How does a binder grip a surface where charged and greasy groups lie side by side? This site on a NIPSNAP domain-containing protein mixes arginines and glutamates with aromatic rings, prolines and exposed strand backbone. Covering the nonpolar parts is favorable, but polar groups stripped of water need new partners.

The target sequence was: MIYEWRIYEAYPGRLDALNERFAKITLKYFEKHGIKVVGFWTAIIGTSNVLYYMVAFEDLAHRERAWNAFAADQGWVKARKETEEKAGGPLTERIVNMIFKPTDYSPMK

The starting nanobody was: EVQLVESGGGVVQPGRSLRLSCAASGFTLREYSIHWVRQAPGKGLEWIGNIEDFDYTDYNPSLKSLVTISRDDSTNTLYLQMNSLRAEDTAIYYCARRSGGGEEYLRRGRSWGKGTLVTVSS

Backbone model:
Amino acid sequence: MIYEWRIYEAYPGRLDALNERFAKITLKYFEKHGIKVVGFWTAIIGTSNVLYYMVAFEDLAHRERAWNAFAADQGWVKARKETEEKAGGPLTERIVNMIFKPTDYSPMK
Amino acid sequence: EVQLVESGGGVVQPGRSLRLSCAASGFTLREYSIHWVRQAPGKGLEWIGNIEDFDYTDYNPSLKSLVTISRDDSTNTLYLQMNSLRAEDTAIYYCARRSGGGEEYLRRGRSWGKGTLVTVSS
Repeated sequence: MIYEWRIYEAYPGRLDALNERFAKITLKYFEKHGIKVVGFWTAIIGTSNVLYYMVAFEDLAHRERAWNAFAADQGWVKARKETEEKAGGPLTERIVNMIFKPTDYSPMK
Repeated sequence: EVQLVESGGGVVQPGRSLRLSCAASGFTLREYSIHWVRQAPGKGLEWIGNIEDFDYTDYNPSLKSLVTISRDDSTNTLYLQMNSLRAEDTAIYYCARRSGGGEEYLRRGRSWGKGTLVTVSS
């Protein structure tokens, strides 16, 4: 398995809308497109107004197919646009990602 | 240092097309929601549109048929294609990491370019 860490820095005042979209909409589309969820976190100590999450793939080829299918899904595209119109603009200001291979001693492989 | 530099402005005739560029340095454009905004003489800021992750774009509904935003990750450059230009499109055009209405610490001088003037005149 390979793991992708994603960091979503929300626009001021839009973290709640971002969390709501993930909980009510985005997770259904992740499941539909074979994007395995590891977890979602916000900081207790650290940078505020940021959503951290991790997903898993079999390999880079699976990752490419899954993200491309998710991004092109018209149900998701429409739902994303509707949530941004309700919020008055985009929810996230910056997205950073990193892709990891687990170490041999990692409990999660 | 974070910089955004707009270029490609100038005097154009009504009905013509123009492509503006926004060269970014000190950060990676694709990590951010990047916006085009404009300010006509004596007017407030008008949001044109933005580009996000996965190349999603959204546009001001009044401009949607006239503009296209694109990004070249290899040159870290944002583009605004404008078609069928009219006298009312005369403005200073800015690229920004944040559309208007932000807090004071997101002022033009740090998160916005200096602008490029487009004058539509016969």

Every structure and binding outcome here was computed, not measured. Numbering runs sequentially along each chain, without an antibody scheme. Each candidate was made by substituting residues in the best nanobody so far, which we will call the template.

## Candidate 1

We begin with S33A+D58Y+R98L. S33 in CDR1 lay against target Y11 and E93, D58 in CDR2 paired with target R80 near E84, and R98 in CDR3 only grazed the surface. The trio likely made a far looser binder than the template, the model suggested. No reliable pose emerged, and the old contacts did not explain the size of the loss.

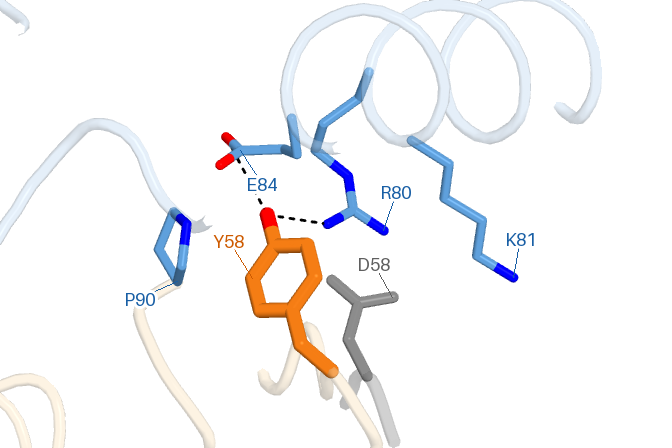
D58Y beside target R80, K81 and E84, with the old side chain gray, the new one orange and target residues blue. Each close-up shows one of several predicted models, with close polar atoms joined by dashes; the text counts only contacts that most of the models share.

## Candidate 2

In Y32R+E52L, the tyrosine had hydrogen-bonded to target R94, and the glutamate had formed a salt bridge with target R80. With these substitutions, the complex was predicted to form far less readily. Its geometry was uncertain, but placing an arginine beside target R94 plausibly introduced repulsion.

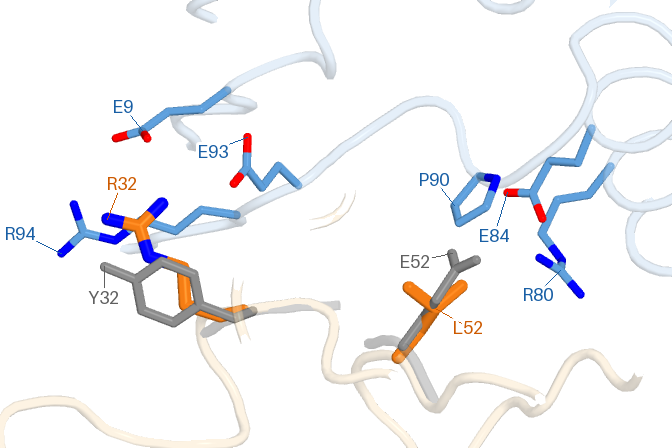
E52L and Y32R overlaid on the template's pose, near target R80 and R94.

## Candidate 3

D58R+R98W reversed the charge facing target R80 and put an indole where arginine had brushed target Y11, P12 and E93. In this model, the nanobody appeared much worse at binding and could not be placed reliably. Charge repulsion or the ring's bulk may have been responsible.

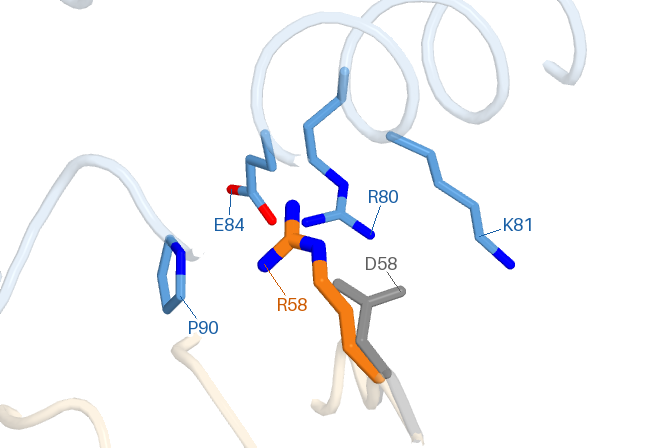
D58R overlaid on the template's pose, near target R80 and E84.

## Candidate 4

E52I+D53S+Y56I reworked CDR2. The acids had paired with target R80 and R6 respectively. Y56 had rested against target A71 and R80, hydrogen-bonding to target W76 and the A71 backbone. The predicted change in binding was a large decrease, with no dependable pose. Perhaps too many polar links went at once.

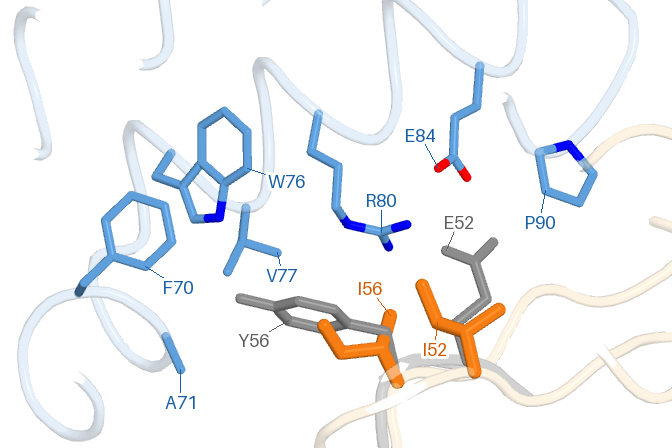
Y56I and E52I overlaid on the template's pose, near target A71, W76 and R80.

## Candidate 5

Next came N50V+D53M. N50 had skimmed target P90, while D53 had paired with target R6 and leaned on I95. Predicted binding went sharply down, leaving the arrangement unresolved. Methionine could offer nonpolar contact, but may have left that arginine without a countercharge.

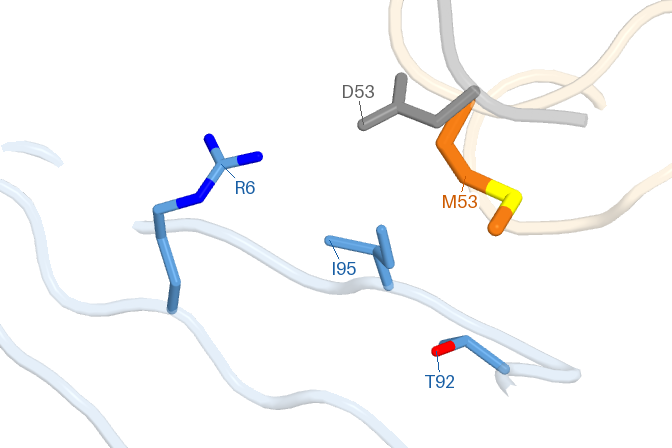
D53M beside target R6, T92 and I95.

## Candidate 6

D53Y+Y56G+R98L changed the partner of target R6, the ring beside target W76, and a lightly engaged arginine. The likely result, by prediction, was a much looser binder. No pose was trustworthy, though neither the salt bridge at position 53 nor the side-chain hydrogen bonds at 56 could have survived.

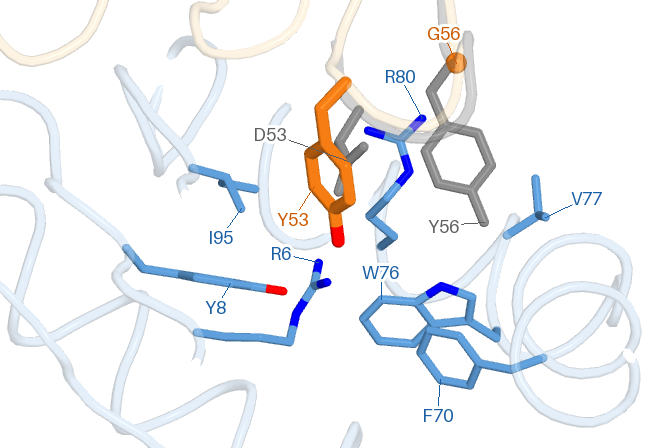
Y56G and D53Y overlaid on the template's pose, near target R6, W76 and R80.

## Candidate 7

Before E31I+H35E+E52N, the glutamates had paired with target R94 and R80, and H35 had hydrogen-bonded to target Y11 while touching P90. Once substituted, the nanobody was expected to form its complex far less readily, and its placement was unclear. Burying a new carboxylate against proline may have compounded the loss of charge pairs.

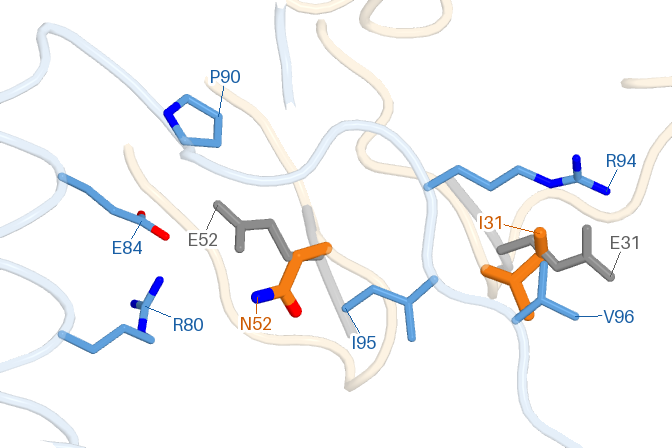
E31I and E52N overlaid on the template's pose, near target R80, R94 and V96.

## Candidate 8

E52D+D53E+F54Y resized the acids facing target R80 and R6, and added a hydroxyl to the ring lying against target W67 and A71. This appeared to leave the modelled nanobody far worse at binding. Without a credible pose the cause stayed open, but preserving charge and aromaticity was not enough.

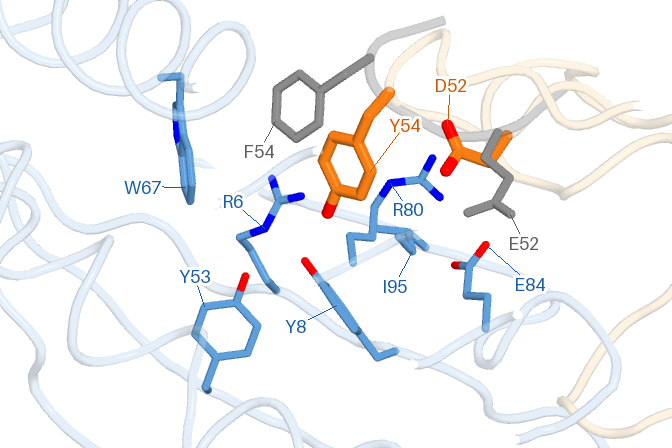
F54Y and E52D overlaid on the template's pose, near target R6, W67 and R80.

## Candidate 9

Y32S+H35I+E52Q replaced the hydrogen-bond partners of target R94 and Y11, and neutralized the acid beside target R80. The computed effect on binding was a steep decrease. No clear pose remained, possibly because CDR1 had lost both polar rings.

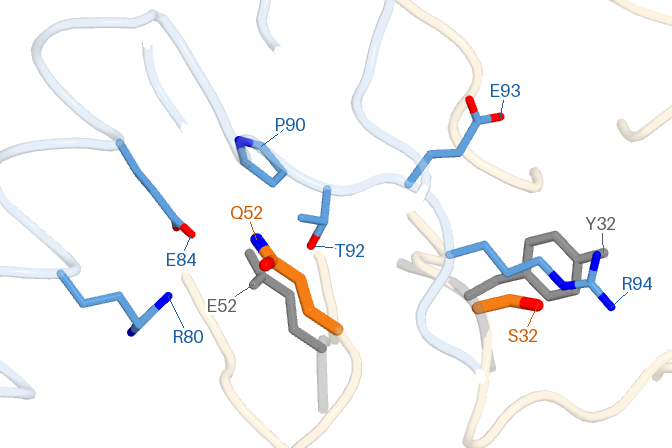
E52Q and Y32S overlaid on the template's pose, near target R80 and R94.

## Candidate 10

In D53E+D58Y+G101I, D53 had paired with target R6, D58 had sat between target R80 and the like-charged E84, and G101 had made no lasting contact. Predicted binding went up, and this became the template.

E53 kept the salt bridge and the contact with target I95, while Y58 merely brushed target E84. I101 reached target G88 and G89, and binder Y105 settled against target Y11 and P12. Added loop packing and reduced repulsion may both have helped, though no substitution was tested alone.

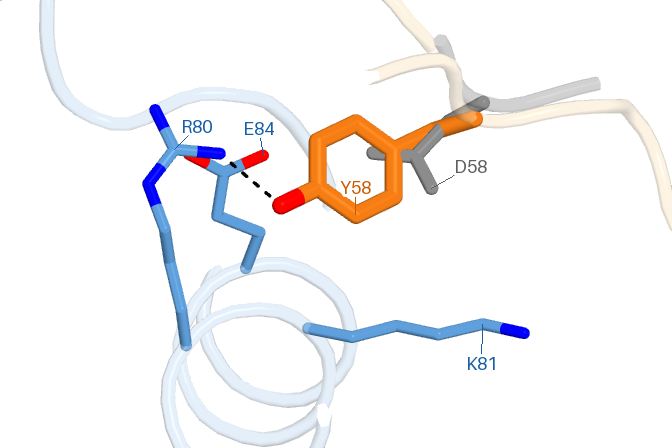
D58Y beside target R80, K81 and E84.

## Candidate 11

E52Q+F54V+G102S altered the acid paired with target R80, the ring against target W67 and A71, and a glycine grazing target G88. Relative to the new template, this likely made a far looser binder in the model. The pose was indeterminate; valine may have been too short to replace the ring.

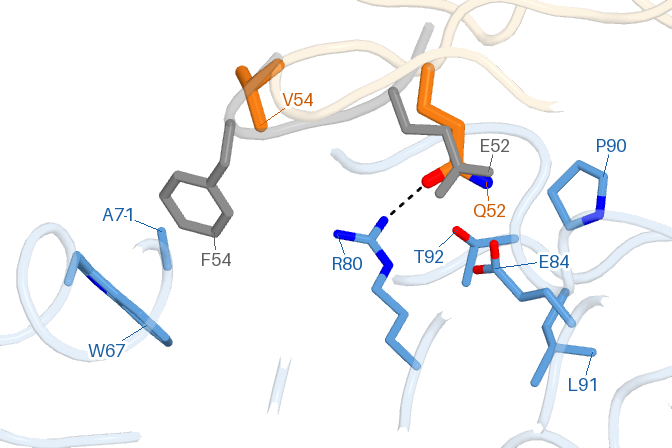
E52Q and F54V beside target W67, A71 and R80.

## Candidate 12

Y56G+Y58S+E104G trimmed the tyrosine bonded to target A71 and W76, another just reaching target E84, and an unengaged glutamate. After this trimming, the complex was predicted to form much less readily, with no settled geometry. Losing the well-connected Y56 was the likeliest cause.

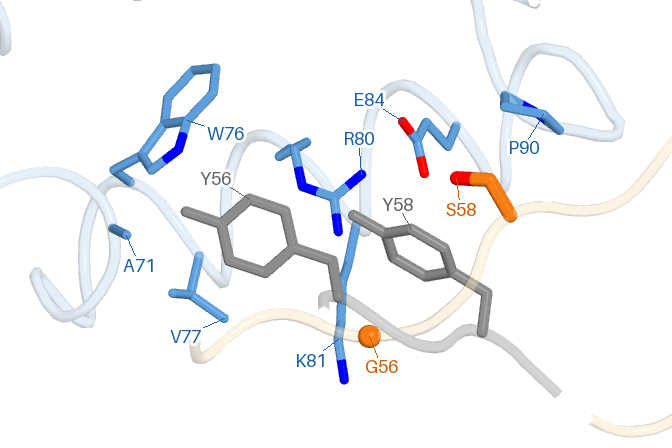
Y56G and Y58S beside target A71, W76, R80 and E84.

## Candidate 13

Now consider S33A+E52M+R98L. S33 had touched target Y11 and shared a backbone hydrogen bond with target E93. E52 had paired with target R80 close to E84, and R98, in this template, with target E93. In the model, the nanobody appeared better at binding, and all three substitutions were carried forward.

A33 kept the backbone bond, M52 lay against target T92 and I95, and L98 made only glancing contact. Binder N50, Y58 and I101 gained contacts with target P90, G89 and Y11 respectively, while binder Y105 lost its packing. Nonpolar fit, perhaps with less repulsion from target E84, seemingly outweighed the surrendered salt bridges. S33A+R98L had also appeared in candidate 1, so context mattered.

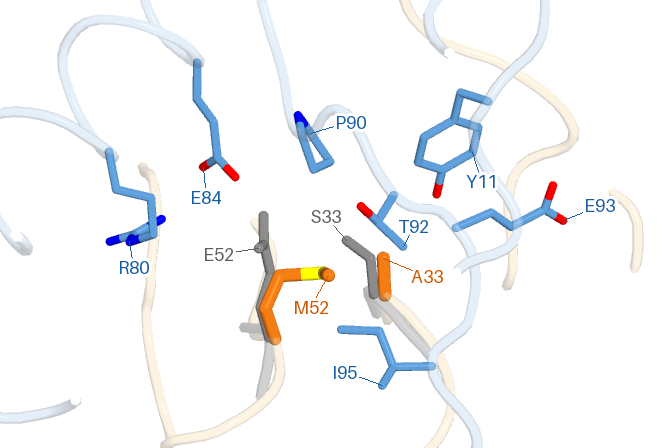
S33A and E52M beside target Y11, T92, E93 and I95.

## Candidate 14

Y32V+N50M+Y56I exchanged the residues contacting target R94, P90 and the A71 region for aliphatic ones. The predicted change was a large decrease in binding, and the nanobody found no convincing position. Hydrophobicity alone probably could not replace the tyrosines' flat faces and hydrogen bonds.

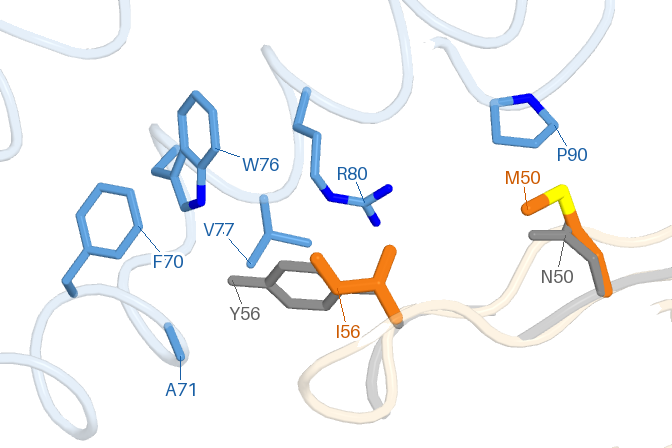
Y56I and N50M overlaid on the template's pose, near target A71, W76 and P90.

## Candidate 15

F54I+Y56L+R110K changed the rings against target W67, A71 and W76, plus a CDR3 arginine paired with target E93. Computed binding fell a long way, without a reliable pose. Since lysine retained the charge, suspicion fell mainly on the missing rings.

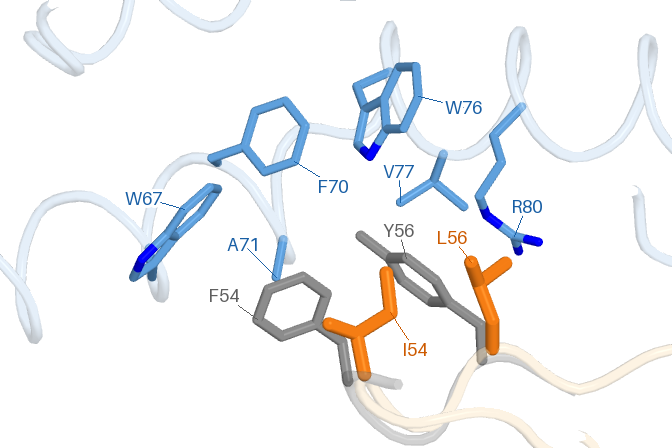
Y56L and F54I overlaid on the template's pose, near target W67, A71 and W76.

## Candidate 16

In R30S+S99R, R30 had only skimmed target N97, and S99 target Y11 and P12. The pair was predicted to make a tighter binder, which became the template. S30 had no persistent contact, and R99 only grazed target Y11, P12 and E93, so direct contacts did not explain the gain. Moving positive charge toward target E93 might have contributed.

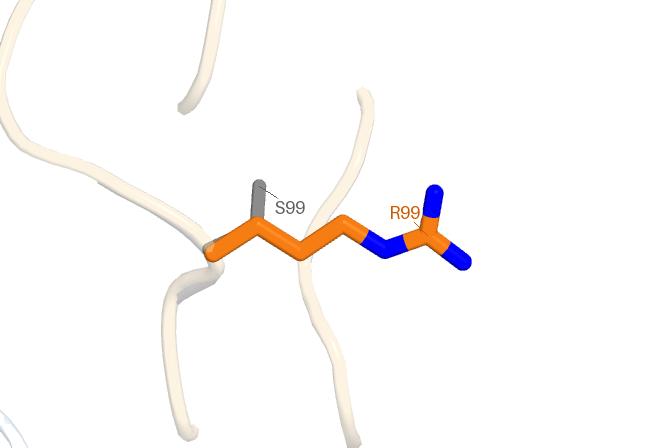
S99R, with no target residue close enough to draw.

## Candidate 17

Before Y56R+R99L+I101V, Y56 had engaged target A71, W76 and R80, R99 had been peripheral, and I101 had nestled against target Y11, R14 and P90. With these changes, the complex was expected to form far less readily. Its structure was uncertain, but R56 may have repelled target R80 besides forfeiting the tyrosine's fit.

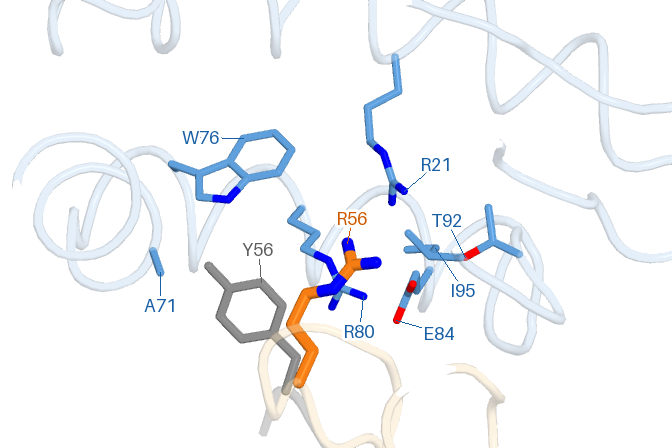
Y56R overlaid on the template's pose, near target A71, W76 and R80.

## Candidate 18

Y32F+N50L+Y105V altered a hydrogen-bond partner of target R94, a residue against target P90, and a ring brushing target P12. The modelled nanobody appeared much worse at binding.

F32 still lay against target R94 but lacked the hydrogen bond, L50 still met target P90, and V105 made no stable contact. Binder A33 lost target Y11, M52 traded target R94 and I95 for P90, and binder Y58 gained a hydrogen bond to target E84. The missing hydroxyl at 32 may have mattered, though the other substitutions could also have shifted the interface.

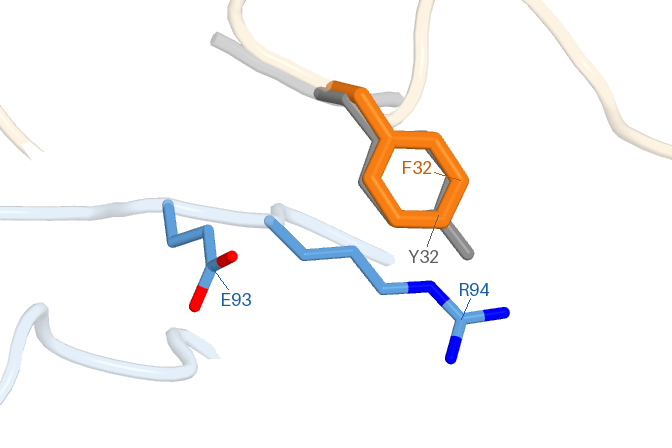
Y32F beside target E93 and R94.

## Candidate 19

E31D+Y56V+R110Y shortened the acid paired with target R94, removed the ring beside target A71 and W76, and replaced the arginine paired with target E93. Predicted binding went far down, and no firm pose emerged, plausibly because separate anchors were disturbed together.

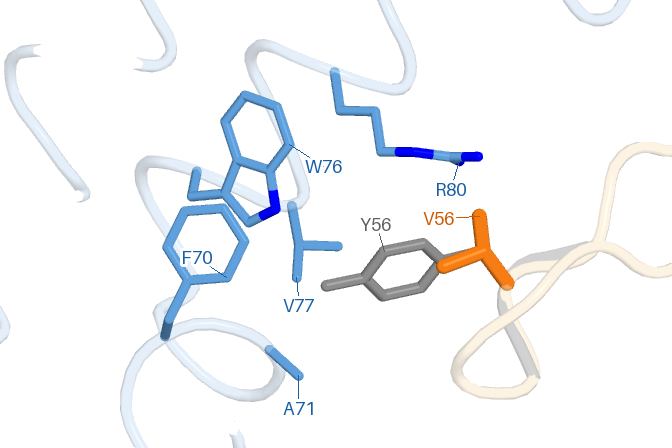
Y56V overlaid on the template's pose, near target A71, W76 and R80.

## What the target wants

Candidate 16 was the best overall, predicted to bind far better than the start, with moderate confidence in its interface. It carried R30S+S33A+E52M+D53E+D58Y+R98L+S99R+G101I.

Its sequence was: EVQLVESGGGVVQPGRSLRLSCAASGFTLSEYAIHWVRQAPGKGLEWIGNIMEFDYTYYNPSLKSLVTISRDDSTNTLYLQMNSLRAEDTAIYYCARLRGIGEEYLRRGRSWGKGTLVTVSS

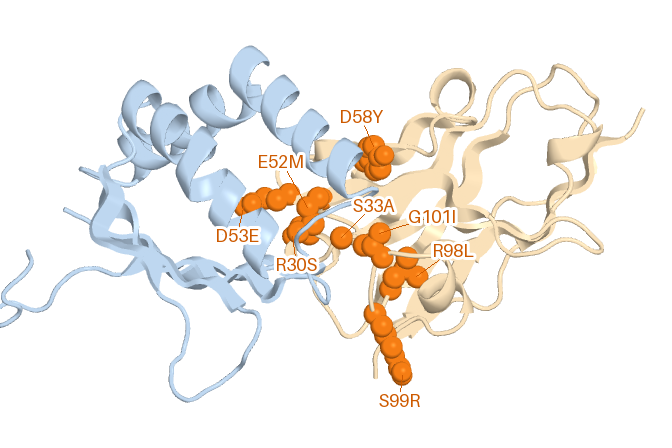
The final complex, target pale blue and binder pale orange, with side chains changed from the start as orange spheres.

The predictions favored backbone hydrogen bonds from binder positions 31 and 33 to the target strand, surrounded by matched charges: acids at 31 and 53 for target R94 and R6, and arginine at 110 for target E93. They favored hydrogen-bonding rings at binder Y32, H35 and Y56, with F54 against target W67. Nonpolar packing suited binder M52, beside target I95, and binder I101, against the target's loops.

They disfavored candidates that replaced those rings, removed the acid at 53, or put arginine beside target R80 or R94. Because substitutions always came in groups, each of these preferences remains an inference.